# A Nanobody on a Cation Transporter: Reading the Interface Edit by Edit

## The starting design and how it sits

The target is a cation transporter from Pseudomonadota, and the sequence shown may be only one domain of it. The binder is a nanobody, a single antibody domain that reaches its target mainly through three loops, CDR1 to CDR3. Both chains are numbered sequentially from their first residue.

Target sequence: MIAGIDTTRFRVEGMDCASCATKVDTAVRRIEGVEEVSVSVVSGTMTVMHATGTDLGAVAGKVSKLGY

Starting binder sequence: QVQLVESGGGSVQAGGSLRLSCAASGKTDNTRFLGWFRQAPGKEREGVAALSLRKGNTYYADSVKGRFTVSLDNAKNTVYLQMNSLKPEDTALYYCAALAVYPDPDYGFSPEYYWGQGTQVTVSA

Folding the sequences together gives this model.
């Protein structure tokens, strides 16, 4: 594992279409500390590769503001 | 396929400096990080420093912050590790590494690491 990078998985409720996944992916990629995002509509999850110390509450909050 | 060739290792006294170089070829759009790992005798390989190719962010192990700097020369496809204020505990085999990141429907990402052959750094007290 690269030093200073962690991977965190989030459950994302209500995300059931490709455009929903794209909105989440785009919004989360912009958050400071986020390096990569992978969103799965099938499993209802978002996996984020991010700097250690990234505000994961801000990540969750961003997804909630989008309605998920 | 990413190919990595390291150089610049050697012996130095504590407090000294070394610069490691790694020529990288065969990078793809999925190659997301270039960086350095090290393995001391009897220890597990650990991440030292990395550079994000998409965002340009740099990352360091706590034990090397402020002393080591990772950088990239895009024109030469070469990643460097500048090591200053070296300590005996920095003695290790240093590996250049590339991380390709692929989407994975089950796990979010399918990471794939590519490794160089390693270059020895020895720091004398």

In CDR1, the binder's Arg32 forms a salt bridge with the target's Glu36, while Phe33 lies against target residues Ile2, Ile5, Glu35 and Met49. In CDR2, Ser52, Asn57 and Tyr59 all hydrogen-bond to the target's Glu35. Lys55 reaches the backbone of the target's Arg29 and Val34, and Arg54 sits near Arg29, a like charge. In CDR3, Phe109 covers a stretch of the target from Glu36 to Ser38 and from Thr47 to Met49.

Structures and outcomes alike are computed; no measured affinity stands behind them. Each mutant is compared with the best design so far, called the reference, and the starting design is the first.

## CDR1, CDR2 and the target's Glu35 and Glu36

Rate R32F/Y107W, one edit in CDR1 and one in CDR3: helps, hurts, or neutral?

Result: Hurts, by a large predicted margin; the reference stays. Arg32 had its salt bridge with the target's Glu36, and Tyr107 a backbone hydrogen bond to Arg9. The mutant's pose is too uncertain to show what replaces them. Phe32 has no charge to offer Glu36, which may be part of the cost.

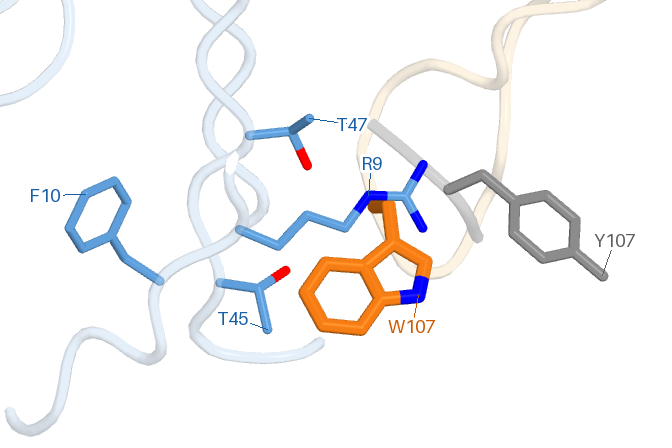
Y107W, with the old side chain in gray, the new one in orange and target residues Arg9, Phe10, Thr45 and Thr47 in blue. Here and below, any dashes link polar atoms that lie close in one sampled model; the discussion ignores those that don't recur across predictions.

Does R54G/P105Y, in CDR2 and CDR3, reduce the binder's predicted affinity for the target?

Result: No, it leaves it about as it is, and the reference stays. Arg54 only sat near the target's like-charged Arg29, and Gly54 makes no lasting contact. Pro105 had slight contact with the target's Ser40 and Ser43; Tyr105 gains a backbone hydrogen bond to Ser40. Arg54 was probably contributing little here.

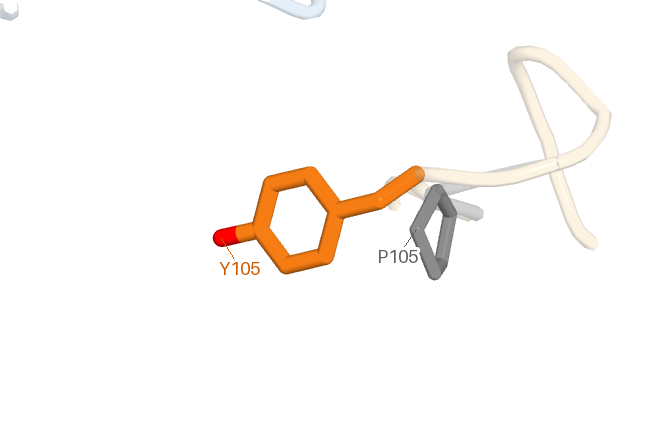
P105Y, with no target residue close enough to be drawn.

Is R54F/K55G, a neighboring pair in CDR2, likely to be harmful to binding?

Result: Yes, likely very harmful by prediction; the reference stays. The side chain of Lys55 hydrogen-bonds to the backbone of the target's Arg29 and Val34. Gly55 has no side chain to do this, a plausible reason for the loss. The new contacts can't be read reliably, and Phe54 may share the blame.

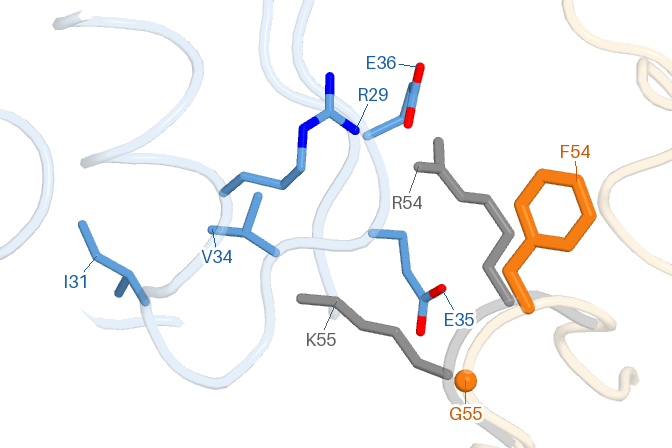
K55G and R54F, with target residues Arg29, Ile31, Val34, Glu35 and Glu36.

Does S52Y/N57H, both in CDR2, leave predicted binding unchanged?

Result: No, predicted binding goes down, and far down; the reference stays. Ser52 and Asn57 each hydrogen-bond to the target's Glu35. No dependable model shows whether Tyr52 and His57 keep those bonds. Both are bulkier, so crowding around Glu35 is a reasonable suspicion.

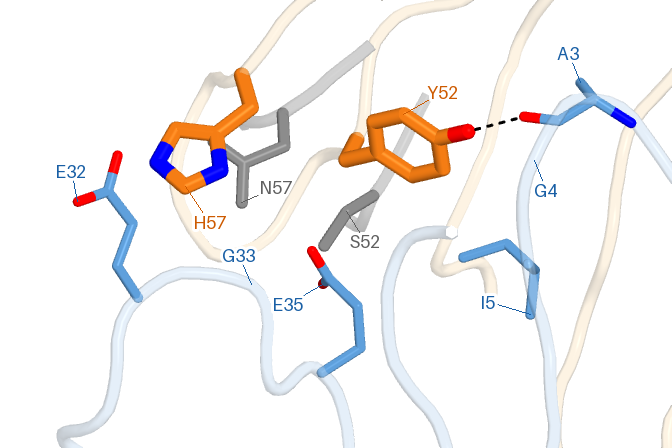
S52Y and N57H, with target residues Ala3, Gly4, Ile5, Glu32, Gly33 and Glu35.

## The CDR3 arm and the CDR2 strand

Would the D106R/F109N mutant, with both edits in CDR3, be predicted to bind the target better or worse than the reference?

Result: Better than the reference, so both edits are carried forward. Asp106 had a backbone hydrogen bond to the target's Arg9. Arg106 instead makes backbone hydrogen bonds to Ser40, Val41 and Val42, and lies against Val42. Phe109 gives up its broad greasy contact; the side chain of Asn109 hydrogen-bonds to the backbone of Val37, and its own backbone to Ser38. Nearby, Pro105 gains a backbone pairing with Val41, while Gly108 loses its bond to Ser38. The richer hydrogen bonding probably helps, though the two edits can't be separated.

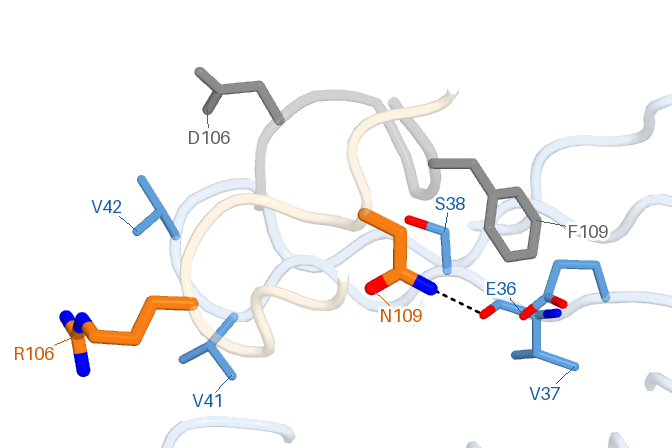
F109N and D106R, with the old binder laid onto the new pose and target residues Glu36, Val37, Ser38, Val41 and Val42.

Tell me what S52H/N57K, again in CDR2, does to predicted affinity for the target.

Result: Lowers it, by a lot; the reference stays. The hydrogen bonds from Ser52 and Asn57 to the target's Glu35 are again at stake, and the new pose is too doubtful to trace. Lys57 brings a positive charge toward Glu35, yet that attraction evidently doesn't rescue the pair. Larger side chains may simply fit poorly here.

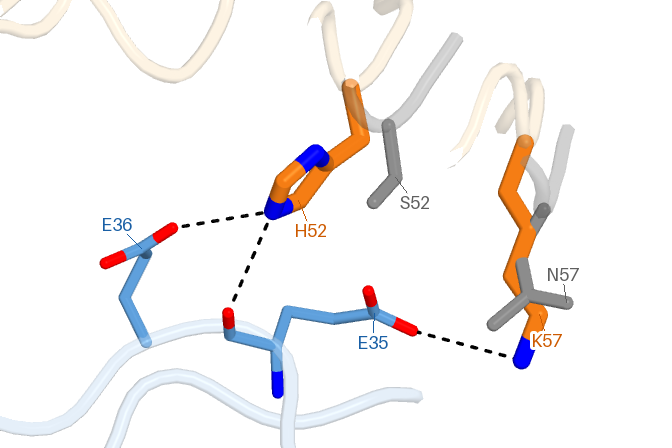
S52H and N57K, with target residues Glu35 and Glu36.

Rate A50L/Y59R, both in CDR2: helps, hurts, or neutral?

Result: Hurts, with a large predicted drop; the reference stays. Ala50 only grazes the target's Ile2. Tyr59 does more, lying against Gly4, Ile5, Glu35 and Ala51 and hydrogen-bonding to Glu35. The mutant's contacts remain unclear, but Arg59 gives up an aromatic ring, which may weaken this patch.

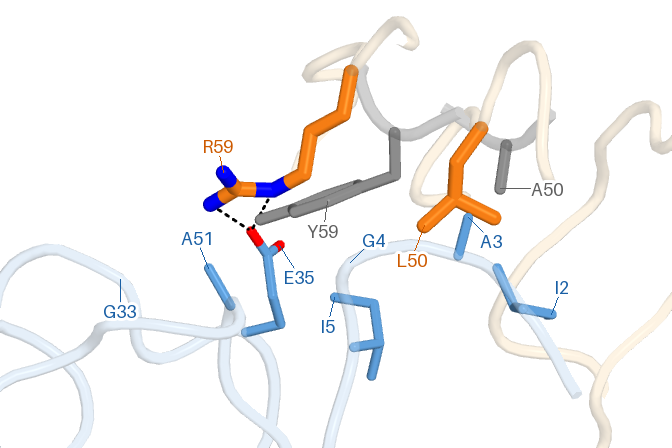
Y59R and A50L, with target residues Ile2, Ala3, Gly4, Ile5, Gly33, Glu35 and Ala51.

Does Y107F/P111L, both in CDR3, reduce the binder's predicted affinity for the target?

Result: No, it raises it, and both edits are carried forward. Tyr107 rested on the target's Val42, and Phe107 does the same. Neither Pro111 nor Leu111 holds a steady contact. The contacts therefore don't explain the gain; losing a polar hydroxyl beside a greasy valine may help.

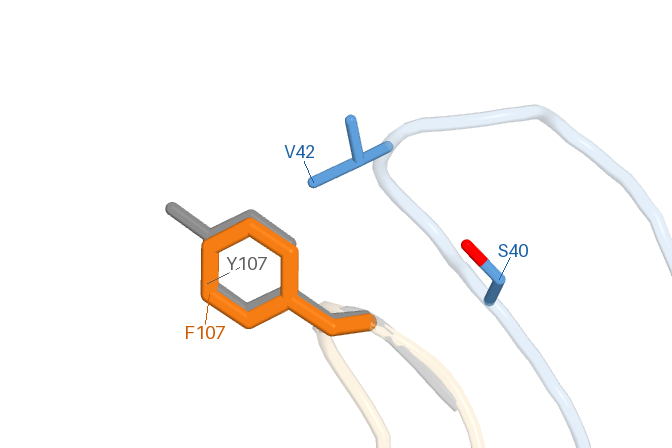
Y107F, with target residues Ser40 and Val42.

Is S52K/N109M, in CDR2 and CDR3, likely to be harmful to binding?

Result: Yes, likely very harmful by prediction; the reference stays. Ser52 bonds to the target's Glu35, and Asn109 bonds to Val37 and Ser38. No trustworthy pose shows the replacements. Met109 can't supply the side-chain hydrogen bond that Asn109 makes, a likely part of the problem.

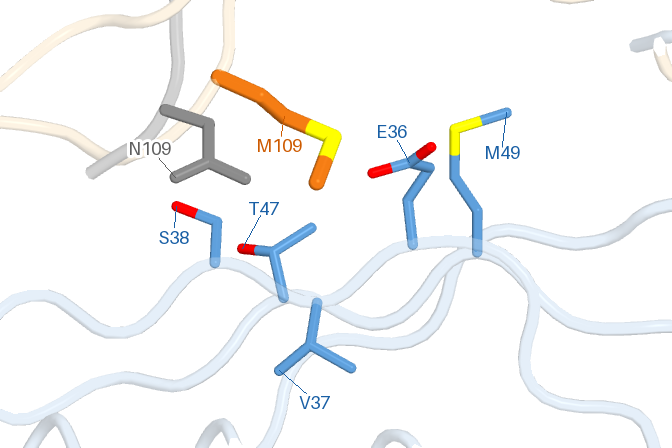
N109M, with target residues Glu36, Val37, Ser38, Thr47 and Met49.

Does R54H/Y59N, both in CDR2, leave predicted binding unchanged?

Result: No, predicted binding goes down sharply; the reference stays. Position 54 has no steady contact before or after. Asn59 still touches the target's Gly4 and Ile5 but loses Tyr59's hydrogen bond to Glu35 and its contact with Ala51. In CDR1, Arg32 also comes away from Glu36. The smaller, non-aromatic side chain probably leaves the patch underfilled.

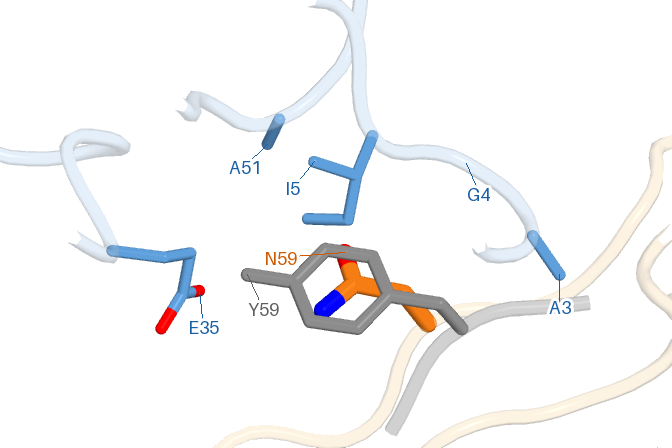
Y59N, with target residues Ala3, Gly4, Ile5, Glu35 and Ala51.

## Phe33 and the tip of CDR3

Would the F33L/F107W mutant, in CDR1 and CDR3, be predicted to bind the target better or worse than the reference?

Result: Far worse than the reference, which stays. Phe33 lay against the target's Ile2, Glu35 and Met49, whereas Leu33 reaches only Ile5. Trp107 keeps the contact with Val42. The smaller, non-aromatic Leu33 may cover too little surface, though Trp107 isn't cleared.

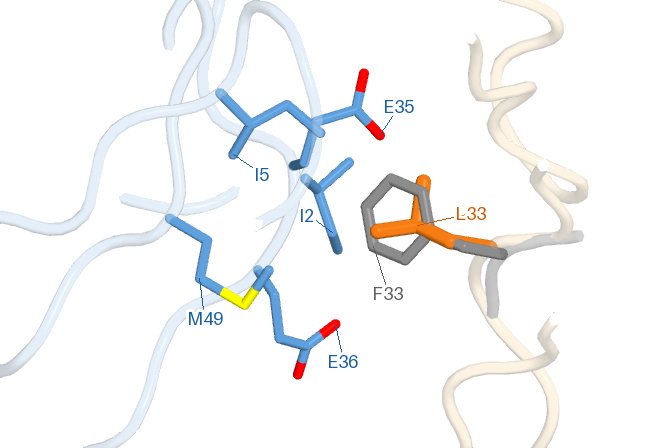
F33L, with target residues Ile2, Ile5, Glu35, Glu36 and Met49.

Tell me what P103S/P105Y, both in CDR3, does to predicted affinity for the target.

Result: Raises it, and both edits are carried forward. Position 103 has no steady contact before or after. Tyr105 keeps Pro105's backbone pairing with the target's Val41 and adds contact with Cys17, Ala18 and Val41. That extra aromatic surface is a likely source of the gain, but Ser103 could also contribute.

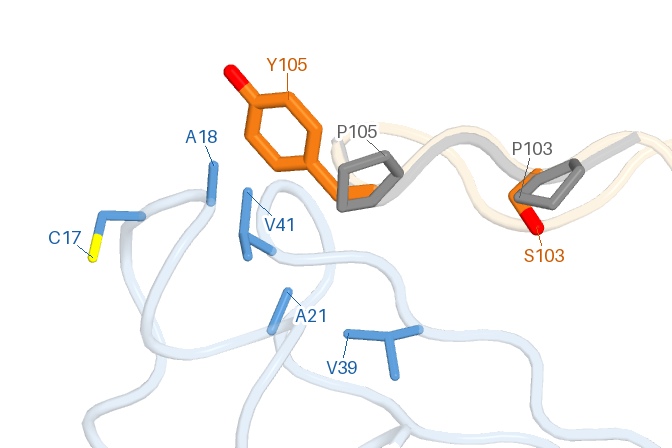
P105Y and P103S, with target residues Cys17, Ala18, Ala21, Val39 and Val41.

Rate R54E/Y59M, both in CDR2: helps, hurts, or neutral?

Result: Hurts, by a large predicted margin; the reference stays. Glu54 makes no steady contact, despite its opposite charge to the target's Arg29. Met59 touches only Ile5, losing the hydrogen bond to Glu35. Asn57 and Tyr105 pick up small contacts, while Arg32 loses its contact with Glu36. Met59 is greasy but can't replace Tyr59's hydrogen bond, which may matter.

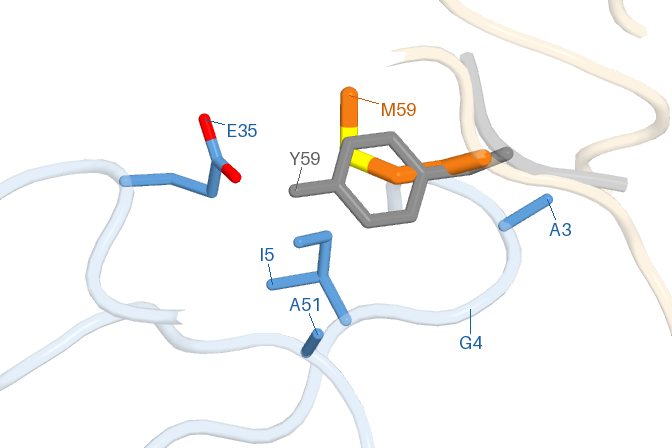
Y59M, with target residues Ala3, Gly4, Ile5, Glu35 and Ala51.

Does F33L/F107L, in CDR1 and CDR3, reduce the binder's predicted affinity for the target?

Result: Yes, it reduces it greatly; the reference stays. Leu33 swaps Phe33's contacts with the target's Ile2 and Glu35 for Ile5. Leu107 still rests on Val42, but neighboring Gly108 loses its backbone pairing with Val39. New contacts from Leu99 and Tyr113 don't make up for it. Lost aromatic surface is a plausible cause, at either position.

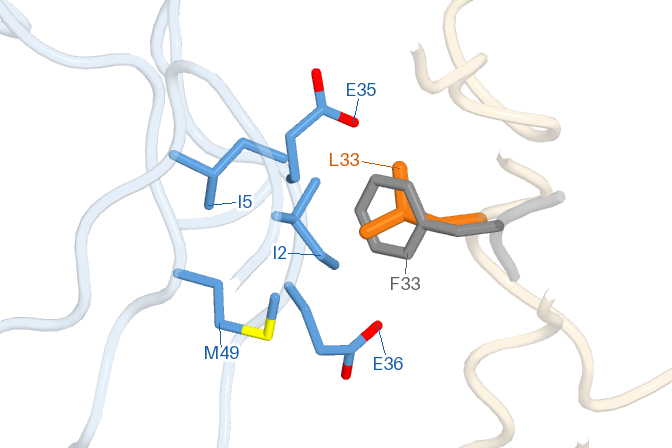
F33L, with target residues Ile2, Ile5, Glu35, Glu36 and Met49.

## The CDR3 stretch from 105 to 109

Is G108E/N109T, an adjacent pair in CDR3, likely to be harmful to binding?

Result: Yes, likely very harmful by prediction; the reference stays. Gly108 loses its backbone pairing with the target's Val39, and Glu108 only skims Ser40 and Ser43. Thr109 still touches Ser38 but makes neither of Asn109's hydrogen bonds. Arg106 also loses its backbone bonds to Ser40 and Val41. A new salt bridge from Arg54 to Glu36 doesn't compensate. The lost hydrogen bonding probably dominates.

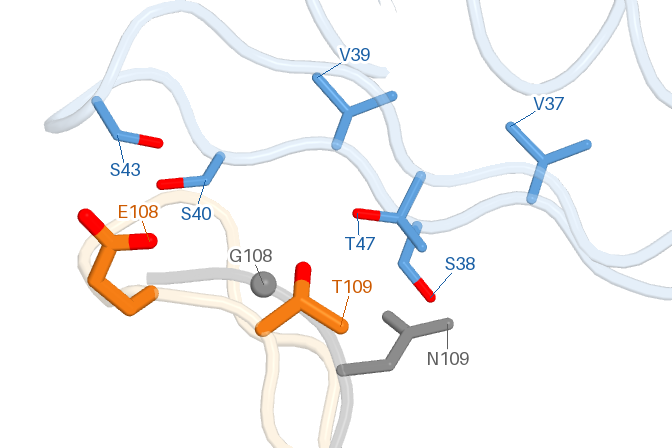
N109T and G108E, with target residues Val37, Ser38, Val39, Ser40, Ser43 and Thr47.

Does Y105P/N109L, both in CDR3, leave predicted binding unchanged?

Result: No, predicted binding goes down steeply; the reference stays. Pro105 loses Tyr105's contacts with the target's Cys17, Ala18 and Val41, keeping one backbone bond, now to Ser40. Leu109 spreads over Glu36, Ser38, Thr47 and Met49 but drops Asn109's hydrogen bonds. Arg106 loses all its backbone bonds. Greasy contact seems a poor trade for that polar network.

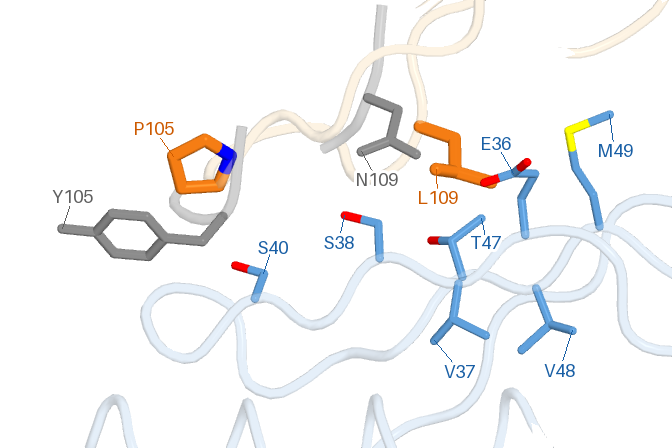
N109L and Y105P, with the old binder laid onto the new pose and target residues Glu36, Val37, Ser38, Ser40, Thr47, Val48 and Met49.

Would the Y105G/N109L mutant, in the same two places, be predicted to bind the target better or worse than the reference?

Result: Far worse than the reference, which stays. Gly105 has no side chain to lie against the target's Cys17 and Ala18, and makes just a backbone bond to Ser40. Leu109 again trades hydrogen bonds for greasy contact, and Arg106 again loses its backbone bonds. Losing the tyrosine ring and the asparagine's bonds together may explain the fall.

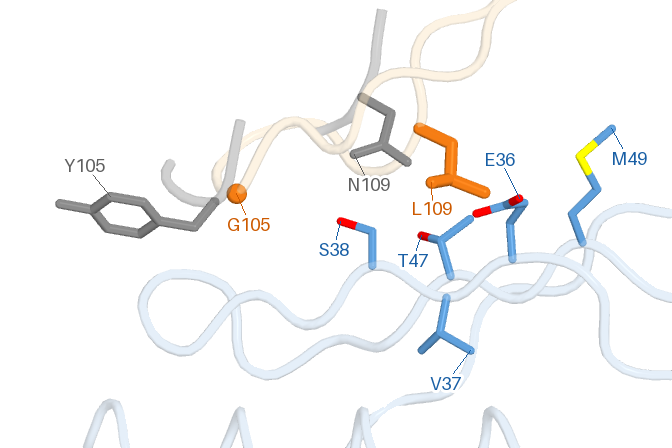
N109L and Y105G, with the old binder laid onto the new pose and target residues Glu36, Val37, Ser38, Thr47 and Met49.

Tell me what F33L/Y105V, in CDR1 and CDR3, does to predicted affinity for the target.

Result: Lowers it, by a large margin; the reference stays. Phe33 touched the target's Ile2 and Glu35, and Tyr105 touched Cys17, Ala18 and Val41. The mutant's pose is too unsure to say what remains. Both edits remove an aromatic ring, a plausible shared weakness.

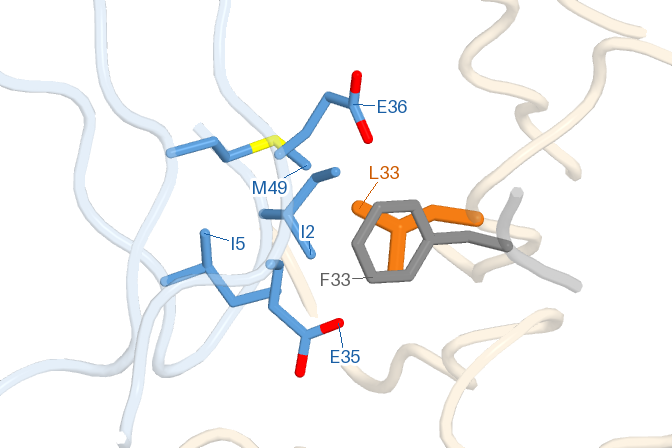
F33L, with target residues Ile2, Ile5, Glu35, Glu36 and Met49.

## The final design

The overall best is the mutant that brought in P103S/P105Y, on top of D106R/F109N and Y107F/P111L. It is predicted to bind far better than the starting design.

Final binder sequence: QVQLVESGGGSVQAGGSLRLSCAASGKTDNTRFLGWFRQAPGKEREGVAALSLRKGNTYYADSVKGRFTVSLDNAKNTVYLQMNSLKPEDTALYYCAALAVYSDYRFGNSLEYYWGQGTQVTVSA

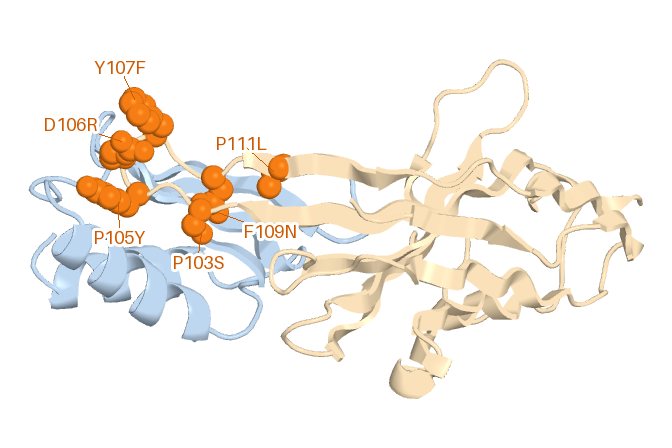
The whole final complex, with the target in pale blue, the binder in pale orange and the side chains that differ from the start as orange spheres.

## What this target wants from a binder

The predictions favor small polar side chains at 52 and 57, facing the target's Glu35; every larger replacement tried there came with a large loss. They favor Tyr59, which combines an aromatic ring with a hydrogen bond to Glu35, over Arg, Asn or Met. Phe33 looks preferable to Leu, and Arg32 and Lys55 look worth keeping, though each of these was changed only alongside another residue.

In CDR3, they favor a chain that runs along the target's strand from Val37 to Val42 through backbone hydrogen bonds. Asn109 suits that arrangement better than Met, Thr or Leu, and Gly108 is probably best left alone. Tyr105 appears useful against Cys17 and Ala18, and Phe107 against Val42. Arg106 came in with Asn109, so its own share is unknown.

Position 54 looks more forgiving, since its change to Gly, paired with P105Y, cost nothing noticeable. What to avoid, on these predictions, is bulk beside Glu35, loss of aromatic rings at 33, 59 and 105, and greasy contact bought at 109 with lost hydrogen bonds.